The target was a DUF3168 domain-containing protein, and the binder was a nanobody (VHH). The site lay across the target's β-strands and neighbouring loops, where a hydrophobic patch was bordered by polar and charged residues. All structures and outcomes described here were computed, and none was measured experimentally.

Target sequence: MTLSDIRDYIETLTQGTVYVGPIPDKPEKIVGVYNSKHQHVYKVAIGGPQLESYGTKYVTLLVHWNKSQRETEKAGKALFEAVRATRNATVNDETIKFILPVYELQDIGVDDFGIYEMVIELAVIFEKKGNKDEE

Starting nanobody sequence: QVQLVESGGGLVQAGGSLRLSCAASGFTSKHLVIYWYRQAPGKEREWVAAILTSSGATEYADSVKGRFTISRDNAKNTVYLQMNSLKPEDTAVYYCYVDEEGDYWGQGTQVTVSA

Predicted starting complex, target first:
């Protein structure tokens, strides 16, 4: 499960343009997808029962919307509820089983260009395809 | 040292209740997704429930939704699975599992639900 796979899925949930990583500041209706700083160092545990299990990828969504706080809040809430409703979503031969919010939806105010922003912190739970997708 | 230890399994009649515990120690992450899985004889291991320990967010397999409740006690580094309205098809070995910092499985605890 890559950050680009998650970007492709988020594109199906929002009317905004979705980027991996840094976003342009001036355009409206942008969603940025980032690796969350909650990621941990990968270790392999060998010899357990069957290996077809779930993995976790922590991501941050930056909702960079428009000059209306009300419209930005509506867009942020809509995306937040859509990700929470995720069940067995297929994207690029990957399967997202479900998504757990790390925090409630966060209003982070307005940027230097008058664009309102919200943040969504997520644990994306995906189906592992053996050991080859482990970090 | 990372460890997961399940407890609380046993024999119970259909319609009864049981509470499983998963003691998690040695993890360094503040954000753990702790899973319950189960495996019935001759069947593949299946996911039952998950909890994100930092936020308390939960999800459940459809087969147990409304009957099972996953919860946490972060002071004890323990996750619980409260199983109500048990059915014979809930008979399985129940495992806790963590993917953070590697693949960690507990030893499992047997739950047997008699008709």
């Amino acid at each position: 499960m890559t950050l680009s796979d998650i970007r492709d899925y988020i594109e199906t949930l929002t009317q905004g343009t979705v980027y991996v990583g840094p976003i342009p500041d001036k355009p409206e209706k942008i969603v940025g997808v980032y690796n969350s700083k909650h990621q941990h160092v990968y270790k392999v545990a060998i010899g357990g029962p069957q290996l077809e299990s779930y993995g976790t990828k922590y991501v941050t969504l930056l909702v960079h919307w428009n000059k209306s706080q009300r419209e930005t809040e509506k867009a942020g809430k809509a995306l937040f509820e859509a990700v929470r409703a995720t069940r067995n979503a297929t994207v690029n031969d990957e399967t997202i089983k479900f998504i757990l919010p790390v925090y409630e939806l966060q209003d982070i105010g307005v940027d230097d260009f008058g664009i309102y922003e919200m943040v969504i912190e997520l644990a994306v739970i995906f189906e592992k395809k053996g050991n080859k997708d482990e970090e | 040292q990372v460890q997961l230890v399940e407890s609380g399994g046993g024999l119970v009649q259909a319609g009864g209740s049981l509470r499983l515990s998963c003691a998690a120690s040695g993890f360094t992450s503040k954000h753990l997704v702790i899973y319950w899985y189960r495996q019935a004889p001759g069947k593949e291991r299946e996911w039952v429930a998950a909890i994100l320990t930092s936020s308390g967010a939960t999800e459940y397999a459809d087969s147990v939704k409304g009957r099972f409740t996953i919860s946490r006690d972060n002071a004890k580094n323990t996750v619980y699975l409260q199983m109500n309205s048990l059915k014979p098809e809930d008979t399985a070995v129940y495992y806790c599992y963590v993917d953070e910092e590697g693949d960690y499985w507990g030893q499992g605890t047997q739950v047997t639900v008699s008709a």

Numbering runs sequentially along each chain and follows no antibody scheme. In the starting model, nanobody Val33, Trp47, Ala50 and Leu52 covered target Tyr54, Phe98, Leu100, Val102 and Ile125. Acidic nanobody residues formed salt bridges with target Arg87 and Lys128. Each variant was made from the best design at that point, called the parent.

## Variant 1: S55A

The CDR2 mutation S55A ranked lower than the starting design. Nanobody Ser55 had hydrogen-bonded to the backbone of target Pro101 and rested against Val102. Alanine lacks the hydroxyl needed for that bond, a plausible cause of the decline, although the variant could not be placed reliably on the target.

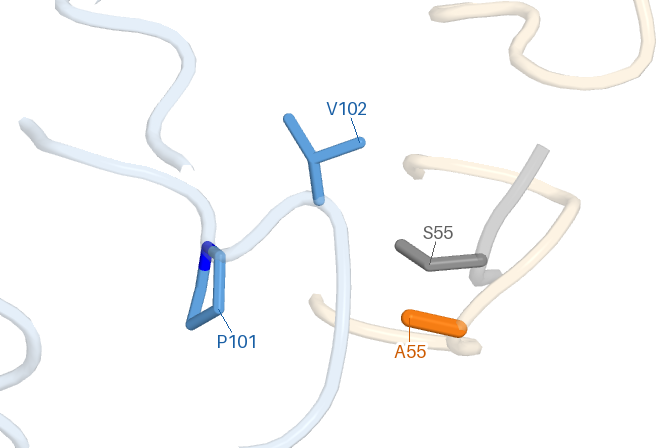
S55A beside target Pro101 and Val102, with the old side chain in gray, the new one in orange and target residues in blue. Here and below, any dashes link polar atoms that lie close in one sampled model; the text counts only contacts that most of the models share.

## Variant 2: S55Y and Y104G

Predicted binding was weaker with S55Y and Y104G. The first put a bulky ring in place of the serine bonded to target Pro101, and the second removed a CDR3 ring that had only grazed target Lys43. The resulting pose was uncertain, and neither mutation could be singled out.

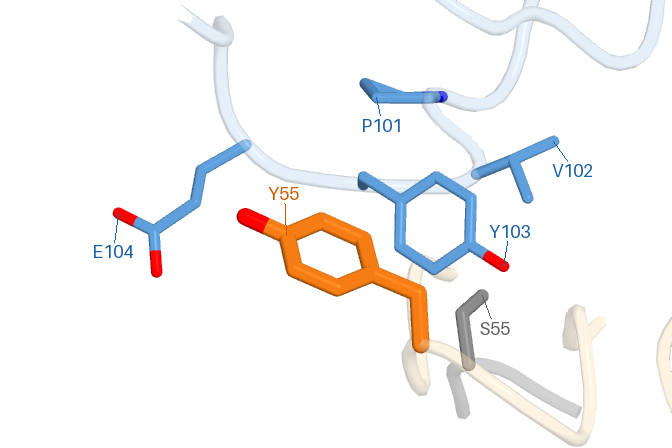
S55Y with target Pro101, Val102, Tyr103 and Glu104.

## Variant 3: L52M and E101K

Together, L52M and E101K gave a far better predicted binder, which became the parent. In CDR2, Met52 kept leucine's contacts with target Leu100 and Val102. In CDR3, Glu101 had scarcely reached target Lys43, whereas Lys101 lay against target Tyr42. Nanobody Ser54 gained a hydrogen bond to the backbone of target Val102, while some contacts lapsed, including the packing of nanobody Tyr35 against target Tyr54. Flexible methionine may have let CDR2 settle differently, and lysine's long chain may have suited the aromatic ring, but their contributions were not separated.

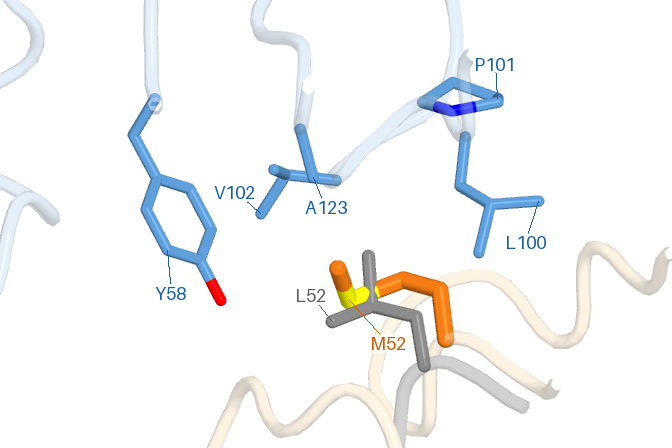
L52M among target Tyr58, Leu100, Pro101, Val102 and Ala123.

## Variant 4: Y35W and A50M

The variant carrying Y35W and A50M ranked far lower. In the parent, Tyr35 of CDR1 made only glancing contact with target Tyr54, Thr56, Phe98 and Ile125, while Ala50 of CDR2 sat against the same Phe98. No dependable pose emerged. Enlarging both side chains may have overcrowded this part of the interface.

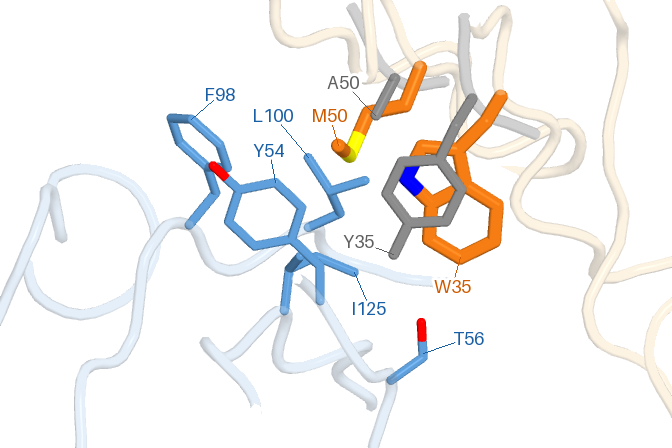
Y35W and A50M with target Tyr54, Thr56, Phe98, Leu100 and Ile125.

## Variant 5: V33H and D99H

V33H with D99H made predicted binding much weaker. Val33 of CDR1 had contacted target Leu100, and Asp99 of CDR3 had lightly touched target Thr56. The new contacts were too uncertain to interpret, but a larger, polar ring at position 33 could have been a poor match for the hydrophobic patch.

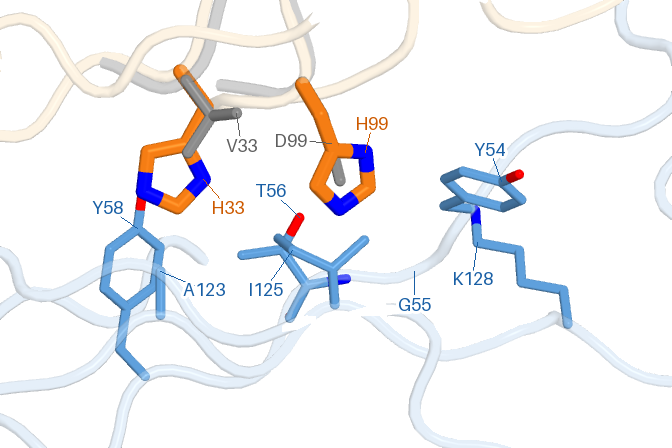
V33H and D99H, superimposed on the parent's pose, near target Thr56, Tyr58, Ile125 and Lys128.

## Variant 6: Y35S

Y35S ranked higher and was carried forward. The nanobody's tyrosine had been only loosely engaged, and Ser35 made no persistent target contact. The gains appeared in the framework: nanobody Tyr37 met target Ser53 and hydrogen-bonded to the backbone of target Tyr54, while nanobody Arg45 formed a salt bridge with target Glu52. Removing the ring probably let this target loop approach the framework, a reading consistent with the result for tryptophan in variant 4.

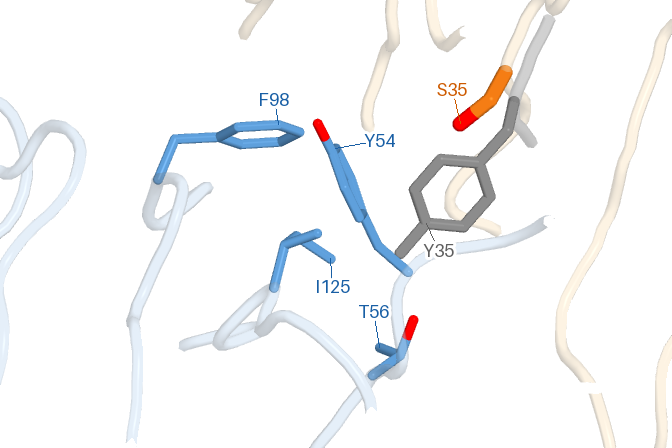
Y35S with target Tyr54, Thr56, Phe98 and Ile125.

## Variant 7: H31N, L32G and S54G

Combining H31N, L32G and S54G produced a far poorer predicted binder. In CDR1, His31 had hydrogen-bonded to target His38 and contacted Val102, and Leu32 had brushed target Tyr58. In CDR2, Ser54 had bonded to the backbone of target Val102. The variant had no reliable placement. Lost side-chain contacts and the added flexibility of the glycines could both have contributed.

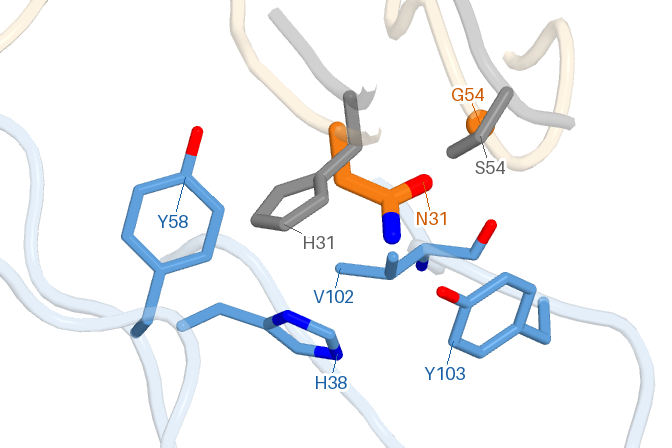
H31N and S54G, laid onto the parent's pose, with target His38, Tyr58, Val102 and Tyr103.

## Variant 8: Y97L and D103H

With Y97L and D103H in CDR3, the design ranked lower. Nanobody Tyr97 had hydrogen-bonded to target Ser53, and Asp103 had paired with target Lys128. Both replacements instead leaned on target Tyr54, with the histidine also reaching target Gln50 and Leu51. The framework contacts gained in variant 6 disappeared. The new packing, and a new hydrogen bond from nanobody Asp99 to target Thr56, apparently did not compensate.

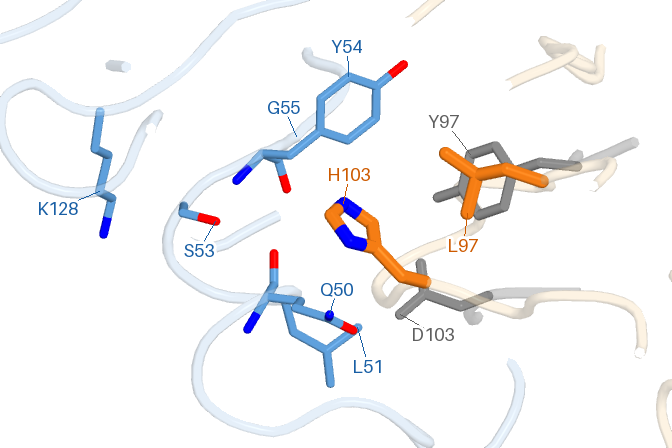
Y97L and D103H with target Gln50, Leu51, Ser53, Tyr54 and Lys128.

## Variant 9: L32R and A57N

Predicted binding became far weaker after L32R and A57N. Nanobody Arg32, like leucine, hardly touched target Tyr58. In CDR2, Asn57 retained alanine's contact with target Pro101 and added a hydrogen bond to its backbone. Elsewhere, nanobody Tyr37 and Tyr97 shifted contacts from target Ser53 to Tyr54, and Tyr37 lost its hydrogen bond. These mixed changes did not readily explain so large a drop.

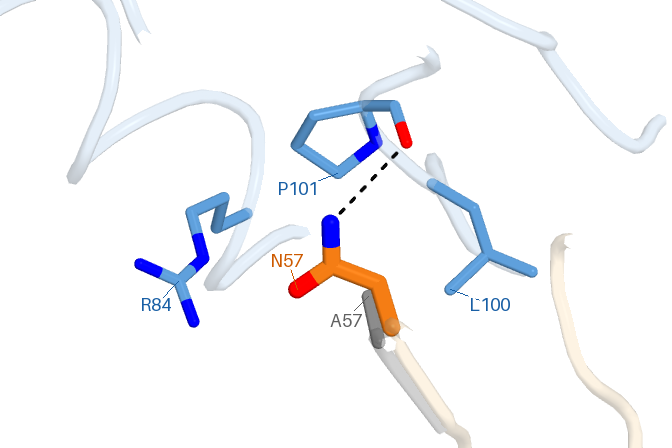
A57N with target Arg84, Leu100 and Pro101.

## Variant 10: S29G and D99T

The pair S29G and D99T ranked far below the parent. Ser29 of CDR1 had only skimmed target His40, and glycine made no lasting contact. In this parent, nanobody Asp99 hydrogen-bonded to target Tyr42 and the backbone of Thr56, whereas threonine kept just a faint contact with the latter. Polar contacts from nanobody Tyr37, Arg45 and Tyr97 were also lost. Removal of the carboxylate seemed the likelier cause, though it was not tested alone.

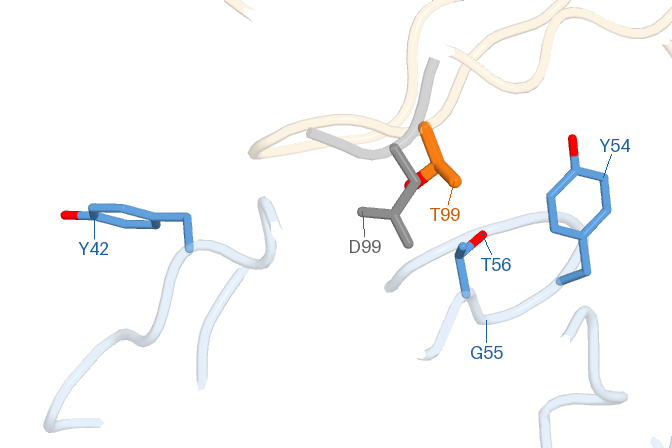
D99T with target Tyr42, Tyr54, Gly55 and Thr56.

## Variant 11: K101R, G102A and D103E

The CDR3 mutations K101R, G102A and D103E strengthened predicted binding, and all three were kept. Nanobody Lys101, which by then lay against target His40, gave way to an arginine whose backbone hydrogen-bonded to that of target Lys43. Ala102, like the glycine it replaced, had little contact with target Tyr42. Nanobody Glu103 preserved the salt bridge to target Lys128 while also contacting Gln50 and hydrogen-bonding to Ser53. Glutamate's extra reach may have helped, but the gain could be assigned only to the set.

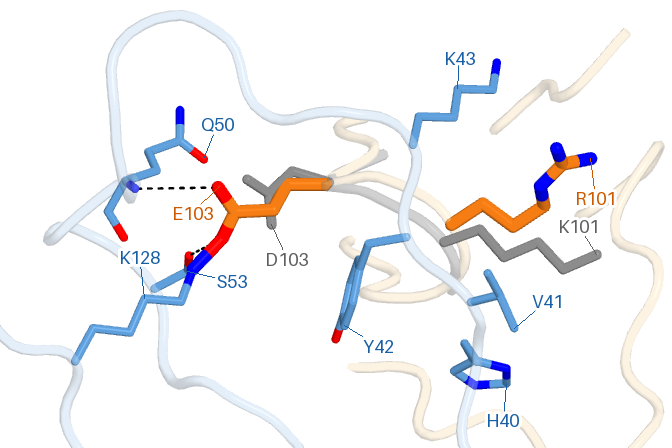
K101R and D103E with target His40, Tyr42, Lys43, Gln50, Ser53 and Lys128.

## Variant 12: V33A

V33A alone yielded a much poorer predicted binder. Nanobody Val33 had nestled against target Leu100 and Ile125, whereas alanine barely reached target Tyr58 and Leu100. Nanobody His31 and Tyr37 also lost hydrogen bonds. Valine's branched, nonpolar side chain appeared to fill this space well, which would also fit the result with histidine in variant 5.

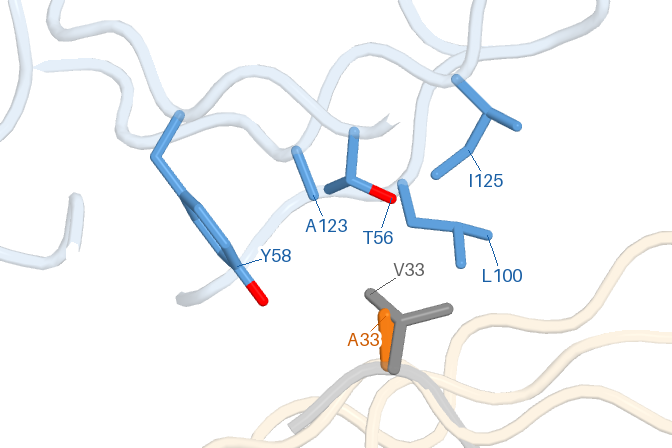
V33A among target Thr56, Tyr58, Leu100, Ala123 and Ile125.

## Variant 13: A57N, E59V and E103S

A variant with A57N, E59V and E103S ranked far lower. Nanobody Ala57 had rested on target Pro101. Glu59 of CDR2 had formed salt bridges with target Arg84 and Arg87 while lying against Phe98, and Glu103 of CDR3 had paired with target Lys128. No trustworthy pose was obtained. Losing both acids was a plausible cause, although A57N, also present in variant 9, may have contributed.

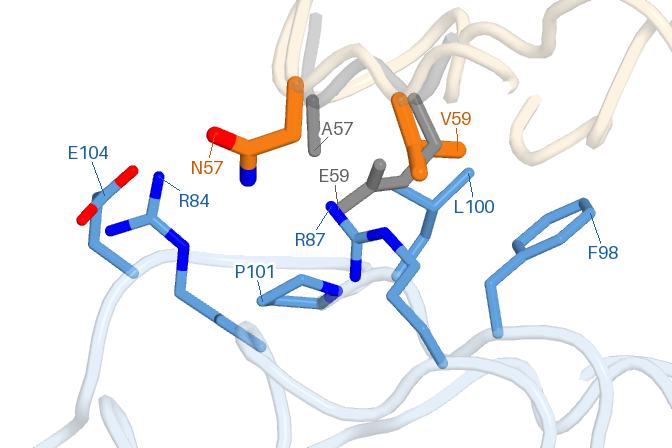
A57N and E59V with target Arg84, Arg87, Phe98, Leu100 and Pro101.

## Variant 14: S54R

S54R greatly weakened predicted binding. Nanobody Ser54 had hydrogen-bonded to the backbone of target Val102, whereas arginine lay along target Val102 and Tyr103 without that bond. Neighbouring CDR2 residues gained some packing, but framework Glu44 came close to the similarly charged target Glu52. The result suggested that a short hydroxyl side chain suited this stretch of backbone better than a long, charged one.

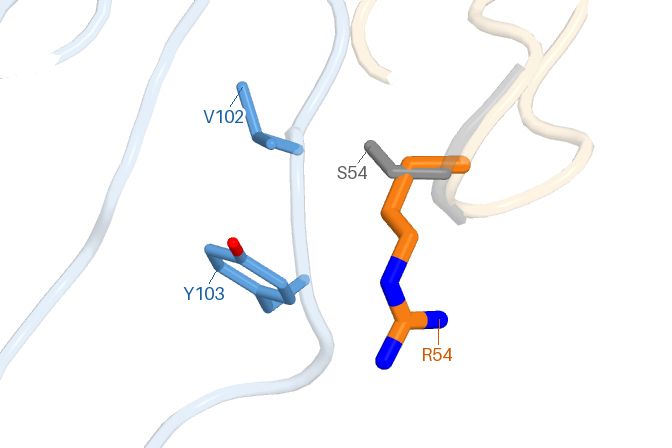
S54R beside target Val102 and Tyr103.

## Variant 15: E100D and R101Y

E100D and R101Y left the ranking essentially unchanged, and the parent was retained. In CDR3, the shorter Asp100 largely withdrew from target His40, while Tyr101 packed against that histidine and hydrogen-bonded to it through its own backbone. The backbone bond to target Lys43 persisted, but nanobody His31 and Met52 lost contacts with target Tyr58. Gains and losses may have cancelled.

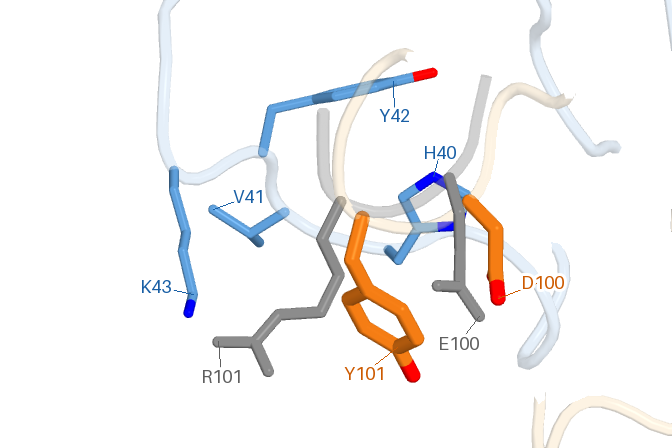
E100D and R101Y with target His40, Val41, Tyr42 and Lys43.

## Final design

Variant 11 was the best design overall. It ranked far higher than the start, had a confidently predicted interface, and carried the net mutations Y35S, L52M, E101R, G102A and D103E.

Final nanobody sequence: QVQLVESGGGLVQAGGSLRLSCAASGFTSKHLVISWYRQAPGKEREWVAAIMTSSGATEYADSVKGRFTISRDNAKNTVYLQMNSLKPEDTAVYYCYVDERAEYWGQGTQVTVSA

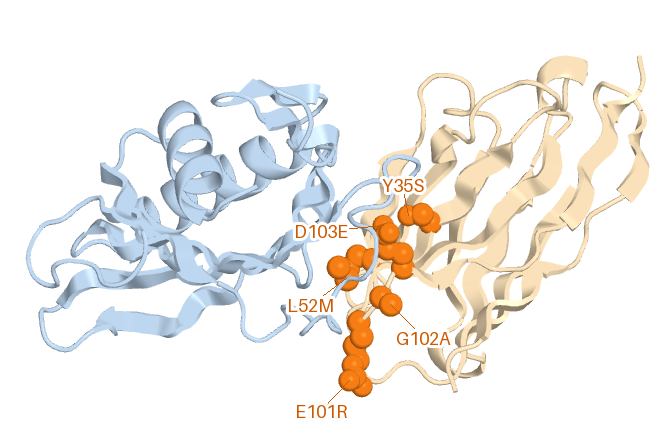
The final complex, with the target in pale blue, the nanobody in pale orange and side chains that differ from the start as orange spheres.

## What the predictions favored

The predictions favored nonpolar cover for target Phe98, Leu100, Val102 and Ile125, supplied by nanobody Val33, Trp47, Ala50 and Met52. Size appeared to matter in both directions: position 33 needed more bulk than alanine, whereas position 35 did better with serine than tyrosine, apparently letting framework Tyr37 reach the target.

Around this core, the favored design used serines at 54 and 55 to bond to the target backbone, with alanine at 57. Nanobody His31, Tyr97 and Asp99 provided further hydrogen bonds, and acids at 59, 62 and 103 complemented target Arg84, Arg87 and Lys128. Support for these further polar contacts came only from modelled poses or combined mutations. Nanobody position 101, which bonded through its backbone, seemed more tolerant.

The predictions argued against shrinking Val33, replacing Ser54 or Ser55, and adding bulk at 35 and 50 together. Less directly, they disfavored asparagine at 57 and the loss of acidic side chains at 59, 99 and 103.